Redesigning a minibinder against an archaeal CopG domain protein

The target is a ribbon-helix-helix CopG domain-containing protein from Archaea.

Target sequence: MSEISITAPEDIEIKIKMLAAGLHMDRSTVIRSIIDVGVRQKLIEYSLNQFMEKKVSLAKAAEIAGISIREMLDILNEKGIPLHISQKSIMKDFEAAMQ

Starting binder sequence: SFRATAQELLSSVDLGDPGVPREIVHLVLIARHAAKDVHAAKKSTDEAKKAELRRQVRASVARGLRESRKAKALVNDPVYDLIIEVFRGLRDLN

The predicted pose of the binder on its target:
Amino acid sequence: MSEISITAPEDIEIKIKMLAAGLHMDRSTVIRSIIDVGVRQKLIEYSLNQFMEKKVSLAKAAEIAGISIREMLDILNEKGIPLHISQKSIMKDFEAAMQ
Amino acid sequence: SFRATAQELLSSVDLGDPGVPREIVHLVLIARHAAKDVHAAKKSTDEAKKAELRRQVRASVARGLRESRKAKALVNDPVYDLIIEVFRGLRDLN
Repeated sequence: MSEISITAPEDIEIKIKMLAAGLHMDRSTVIRSIIDVGVRQKLIEYSLNQFMEKKVSLAKAAEIAGISIREMLDILNEKGIPLHISQKSIMKDFEAAMQ
Repeated sequence: SFRATAQELLSSVDLGDPGVPREIVHLVLIARHAAKDVHAAKKSTDEAKKAELRRQVRASVARGLRESRKAKALVNDPVYDLIIEVFRGLRDLN
């Protein structure tokens, strides 16, 4: 477990205070939930870029993003991003199962 | 035959096309994974590893059949019949 320290603008601190009051949550819990959402979103964006650049497989992209392959397929479909998948390789795997 | 069914499935859909429903892509990938496990089990000389791989195939096939039948109930596309037959074939090869 490590500590992260940053300087936040005053208007951000005010908004965090409003959220904590409105949601009946302490300040630290609000901040942690916001950071968790942001990190998840950034990892999804990063892994998608790696996949689109053909640097990682679909399975590796999902692992990096911390989501299931099904969730990653949903995201690719929503964004219209083609899969880099070899149907010849899939057929070879099916054929190997017969041997 | 399993080979003929697998070939018909793969020629009926372009998995790289973003227009293909995500359910179909996911089911084919589950089937691919199960096929790799069937092959690995046949090649293994370690009886414990072989038994574990066969257990994983049974789990993947059960999931694939359940999910394929569910998808077919929502959208009556004949592609799901081919997917179901591929999973049945993998079960028989296991």

All structures and binding effects here are model predictions, so experiments might show something different.

What happens when binder Val25, in helix 2, changes to Thr?

Result: The mutant scores about level with the starting binder, which remains the working design. Valine touches target Leu73 and Leu83, while the more polar threonine reaches only Leu73, suggesting that the Leu83 contact adds little.

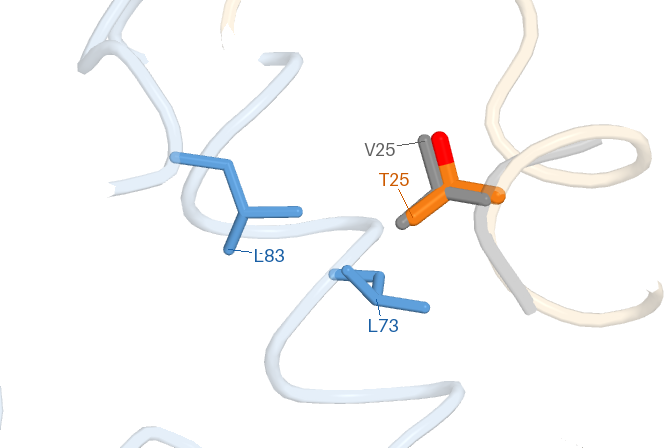
Val25 to Thr beside target Leu73 and Leu83, with the old side chain gray, the new one orange and target residues blue. These views use one predicted model apiece and draw its polar contacts as dashes; a bond that most other predictions lack is treated as absent in the text.

What about Arg3 to Glu in helix 1?

Result: Predicted binding is essentially unchanged, and Arg3 stays. A salt bridge to target Glu95 gives way to neighboring negative charges, while contact with target Met98 survives. That bridge appears dispensable.

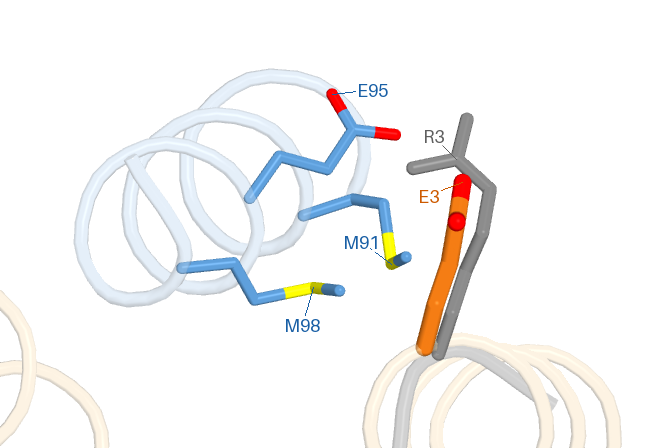
Arg3 to Glu, with target Met91, Glu95 and Met98.

How do Phe2 to Met and His33 to Tyr fare together?

Result: This mutant is predicted to bind better and becomes the working design. Methionine lies against target Phe94 and Met98, as phenylalanine does. Histidine has no steady partner, whereas tyrosine reaches target Leu58, Ile69 and Leu73. Covering that hydrophobic patch may explain the gain, though neither substitution is tested alone.

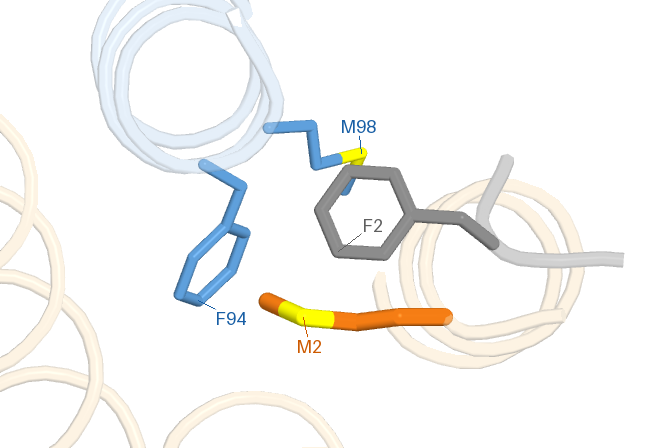
Phe2 to Met, with target Phe94 and Met98.

What does Ala34 to Thr do in helix 2?

Result: It scores above the working design and is carried forward. Both side chains only graze target Arg70, so direct contacts don't explain the gain. The effect may be indirect, since binder Ile30 now settles against target Arg70 and Leu73.

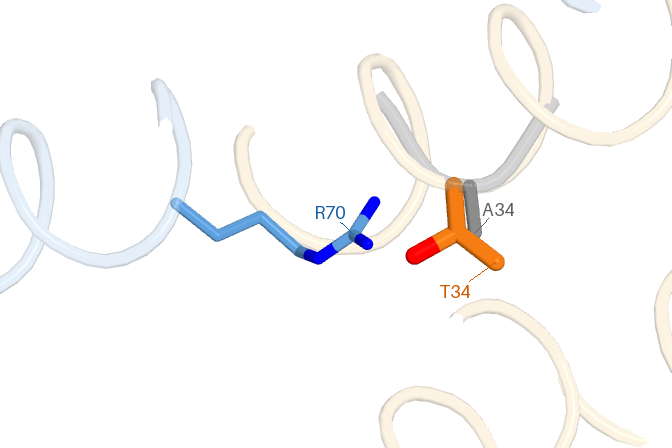
Ala34 to Thr, with target Arg70.

A turn further along, what comes of Asp37 to Ser?

Result: The mutant is predicted to bind far more weakly. Aspartate forms a salt bridge with target Arg70, while the short, neutral serine has no lasting target contact. Losing the charge pair is a likely cause, and Asp37 stays.

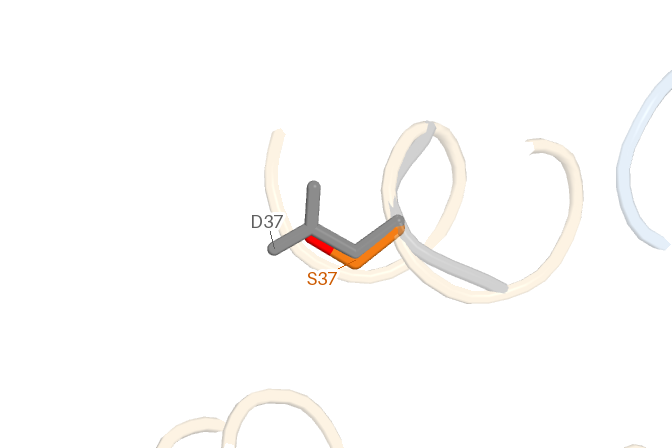
Asp37 to Ser, with the old binder laid onto the new pose.

How does the binder respond to Val28 to Phe?

Result: It scores below the working design, which keeps valine. Phenylalanine preserves the contact with target Ile90 and adds Phe94, so the contacts alone don't explain the drop. The ring may be too bulky here.

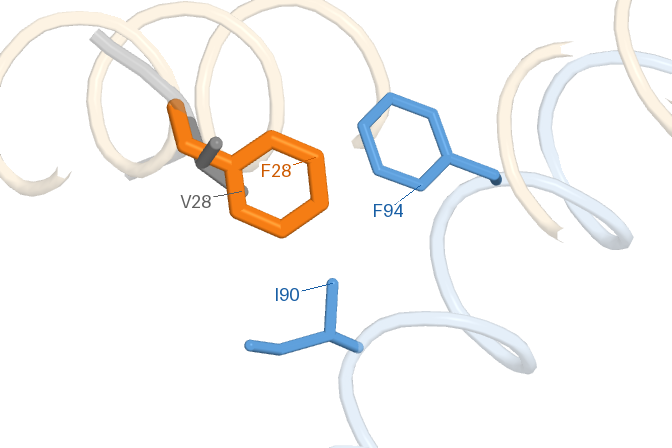
Val28 to Phe, with target Ile90 and Phe94.

What follows from pairing His26 to Ile with Tyr33 to Asn?

Result: Predicted binding is far worse, and both are discarded. Histidine touches target Leu73 and Asn77 and hydrogen bonds to Asp74; isoleucine meets Arg70 and Leu73 but cannot make that bond. Asparagine gives up tyrosine's contacts with target Ile69, Arg70 and Leu73. Either loss could matter.

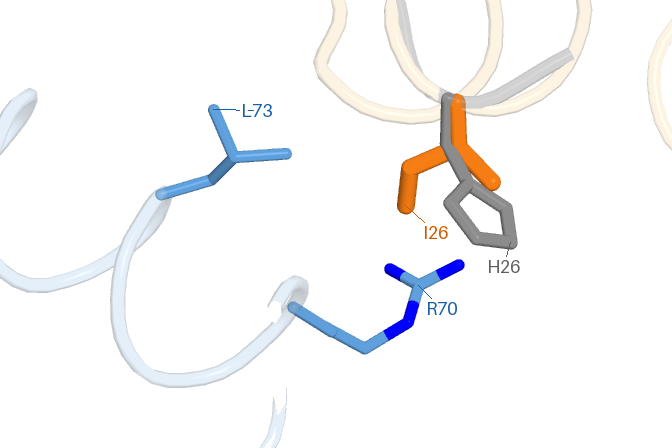
His26 to Ile, with target Arg70 and Leu73 and the old binder laid onto the new pose.

What is the effect of Arg32 to Ile?

Result: The mutant is predicted to bind worse and is set aside. Arginine lies along target Ser89, Ile90 and Asp93, forming a salt bridge with the last. Isoleucine touches Ile90, Asp93 and Phe94, but probably suits the site less because it offers the aspartate no countercharge.

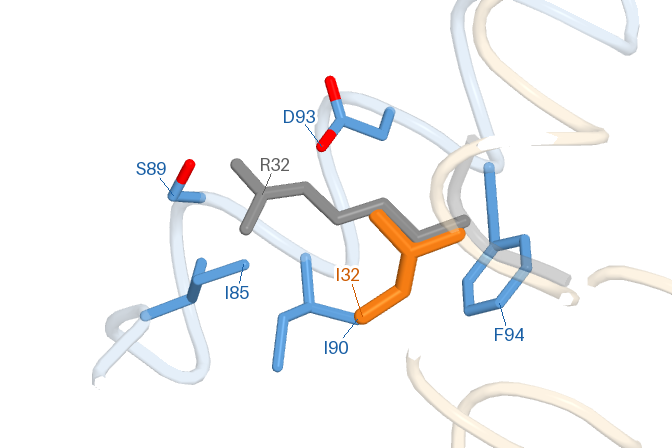
Arg32 to Ile, with target Ile85, Ser89, Ile90, Asp93 and Phe94.

How about Val28 to Met together with Lys42 to Met?

Result: The pair scores below the working design and is dropped. Binder position 28 loses contact with target Ile90. Met42 touches target Ala97 but lacks lysine's hydrogen bond to its backbone. The two effects cannot be separated.

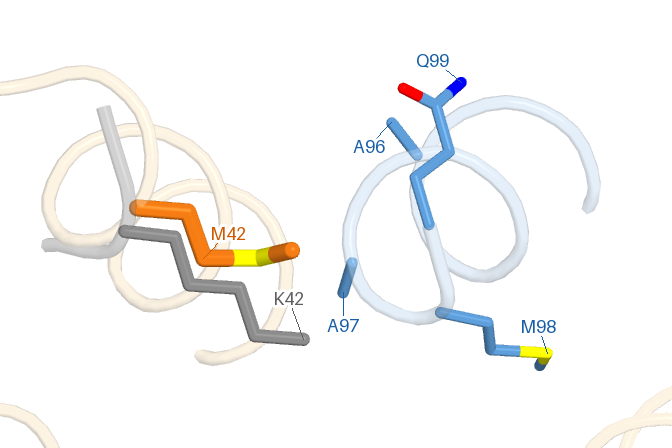
Lys42 to Met, with target Ala96, Ala97, Met98 and Gln99.

What does Asp37 to Leu do?

Result: Binding is predicted to be weaker, so aspartate stays. Like serine, leucine loses the salt bridge to target Arg70 and finds no steady replacement. With polar and hydrophobic substitutes both falling short, the negative charge looks important.

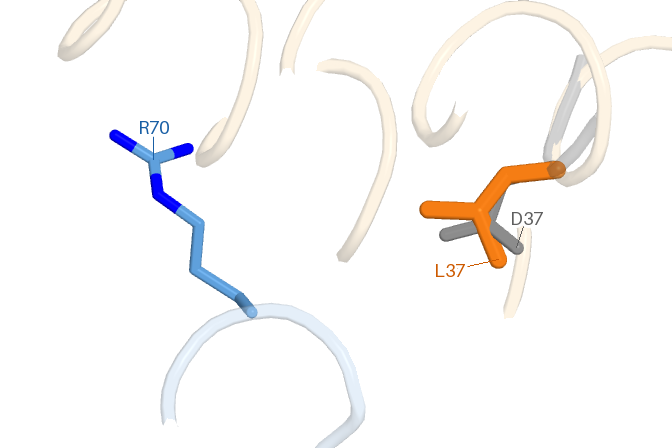
Asp37 to Leu, with target Arg70.

How does Tyr33 to Thr fare?

Result: This mutant is predicted to bind worse and is not kept. Tyrosine rests against target Ile69 and Leu73 and has a backbone hydrogen bond with Arg70, all of which threonine loses. As with asparagine, a smaller side chain seems unable to span the gap.

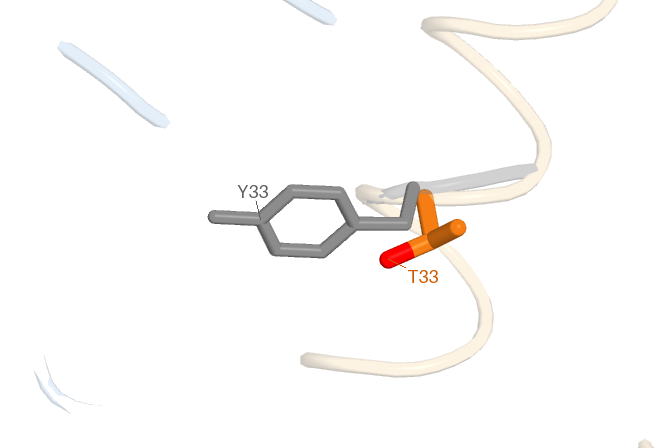
Tyr33 to Thr, with the old binder laid onto the new pose.

What happens with Ala35 to Trp plus Gln56 to Asp?

Result: The mutant scores far below the working design, and neither substitution is retained. Alanine touches target Phe94, and tryptophan extends to Ala97 and Met98 too. However, binder Met2, Ala6 and Val28 lose contact with target Phe94, Met91 and Ile90 respectively, suggesting crowding. Binder position 56 only brushes target Arg70 either way, but may also contribute.

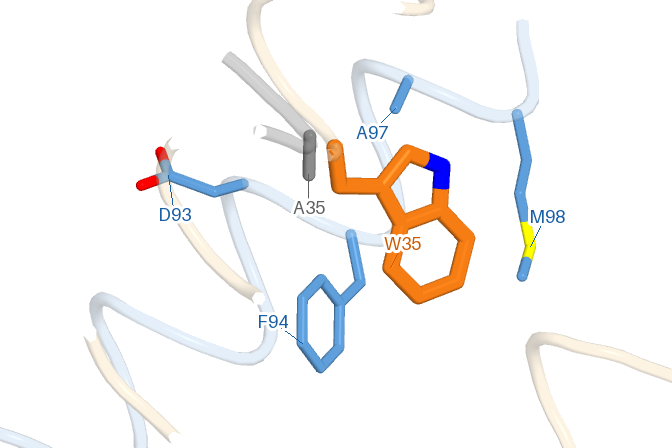
Ala35 to Trp, with target Asp93, Phe94, Ala97 and Met98.

What about Ala35 to Met on its own?

Result: It is predicted to bind more weakly, so alanine remains. Methionine keeps target Phe94 and adds Ala97, but binder Met2, Val28 and Val38 lose contacts nearby. Extra bulk here apparently displaces its neighbors.

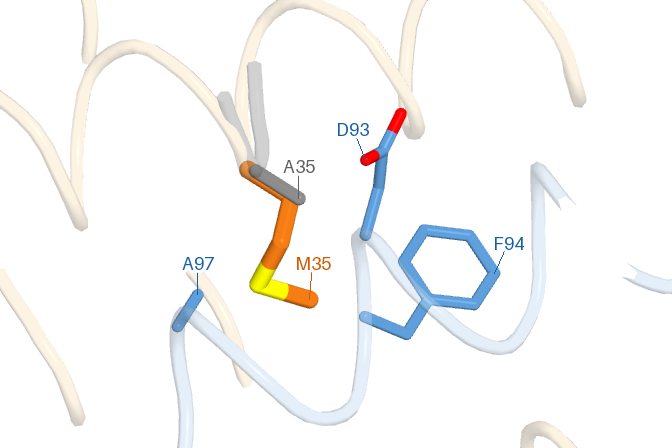
Ala35 to Met, with target Asp93, Phe94 and Ala97.

How do Ile30 to His and His39 to Ile perform together?

Result: They score far below the working design and are discarded. Binder position 30 lets go of target Arg70 and Leu73. Ile39 touches target Asp93 and Ala97 as well as Ala96, but forfeits histidine's hydrogen bond to the Ala96 backbone. Either or both could be responsible.

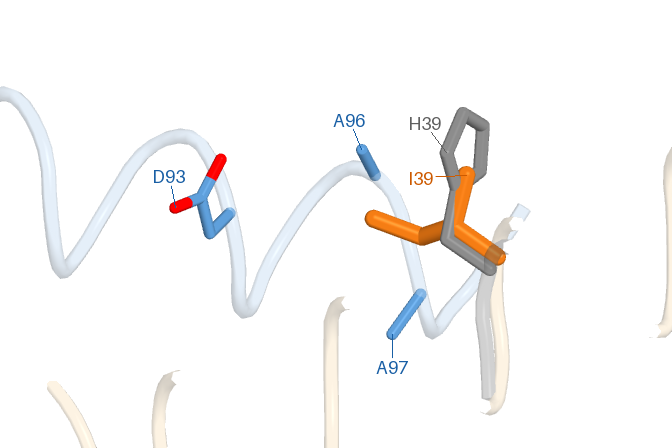
His39 to Ile, with target Asp93, Ala96 and Ala97.

What comes of Ile30 to Leu?

Result: Predicted binding is worse, and isoleucine stays. Leucine still meets target Arg70 but no longer Leu73. Since both side chains are hydrophobic and equal in size, the position of the branch probably matters.

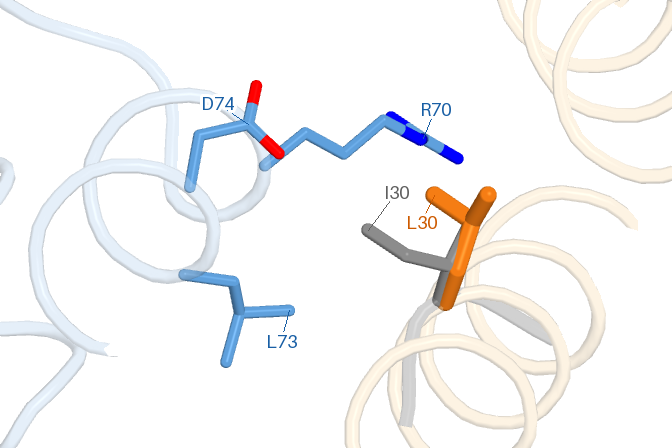
Ile30 to Leu, with target Arg70, Leu73 and Asp74.

Back in helix 1, what does Gln7 to Arg do?

Result: The mutant scores about the same as the working design and is not adopted. Arginine keeps glutamine's contact with target Met91 and adds a salt bridge to Glu95. As at binder position 3, pairing with this glutamate seems to count for little.

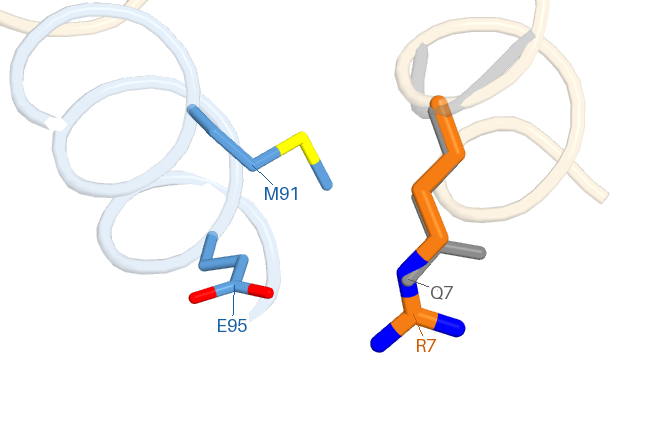
Gln7 to Arg, with target Met91 and Glu95.

In helix 3, what is the effect of Arg63 to Glu?

Result: The mutant is predicted to bind more tightly and becomes the working design. Arginine forms a salt bridge with target Asp74. Glutamate instead nestles against target Ser68 and Ile69 and hydrogen bonds to the backbone of Ile69 and Arg70. These begin a target helix, where exposed amide groups plausibly welcome a negative charge. Meanwhile, binder Arg22 takes over the bridge to Asp74.

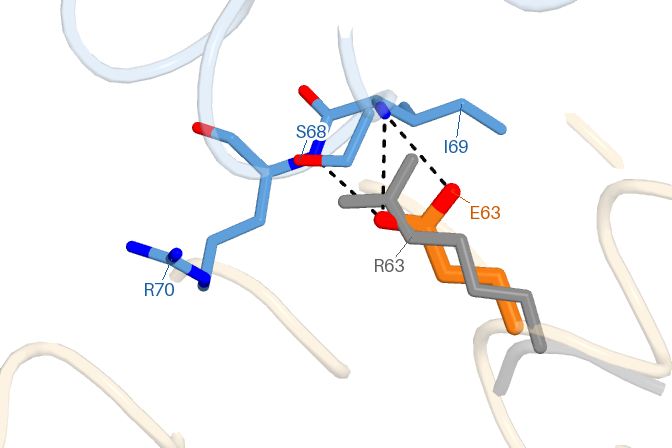
Arg63 to Glu, with target Ser68, Ile69 and Arg70 and the old binder laid onto the new pose.

What follows from Lys36 to Phe combined with Arg55 to Ala?

Result: This pair is predicted to bind far worse and is dropped. The salt bridges from binder Lys36 to target Asp93 and from binder Arg55 to target Glu63 vanish, and neither replacement finds a steady partner. That probably outweighs any relief from removing the arginine's charge near target Lys60, though each substitution's share is unknown.

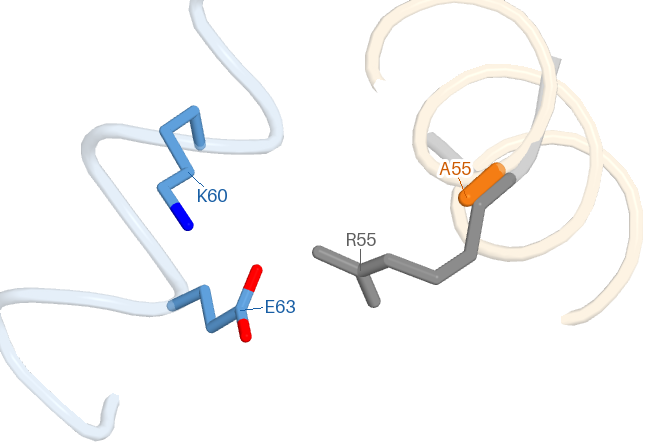
Arg55 to Ala, with target Lys60 and Glu63.

The best design overall carries Phe2 to Met, His33 to Tyr, Ala34 to Thr and Arg63 to Glu. It scores far above the starting binder, and its interface is modelled with confidence.

Final binder sequence: SMRATAQELLSSVDLGDPGVPREIVHLVLIARYTAKDVHAAKKSTDEAKKAELRRQVRASVAEGLRESRKAKALVNDPVYDLIIEVFRGLRDLN

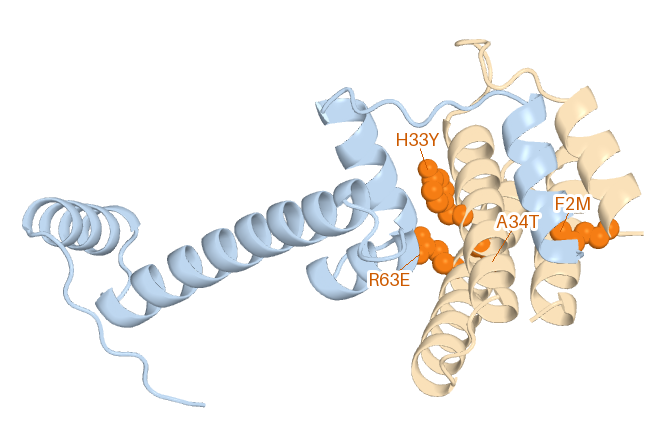
The final complex, with the target pale blue, the binder pale orange and side chains that differ from the start as orange spheres.

What does this target want from a binder? The predictions favor a snug hydrophobic face against target Ile90, Met91, Phe94 and Met98, built around binder Met2, Ala6, Leu10, Val28, Ala31 and Ala35. Keep positions 28 and 35 small, since larger side chains score lower even when they touch more of the target.

Against the target's other hydrophobic patch, the predictions favor isoleucine at binder position 30 and a large aromatic, tyrosine, at 33, with threonine at 34 perhaps helping indirectly. Their partners shift with the pose: in the final model, binder Ile30 meets target Ile69, and binder Tyr33 meets target Phe51 and Leu58.

Charge is favored at particular sites: aspartate at binder position 37, although its bridge to target Arg70 is not among the final contacts; arginine at 32, facing target Asp93; and glutamate at 63, capping the target helix that starts at Ile69. Binder His26, Lys36, His39, Lys42 and Arg55 also make polar contacts that look worth preserving, though the evidence comes only from double mutants. Salt bridges to target Glu95 make little predicted difference. Elsewhere, the predictions argue against trading a well-placed salt bridge or hydrogen bond for a hydrophobic side chain.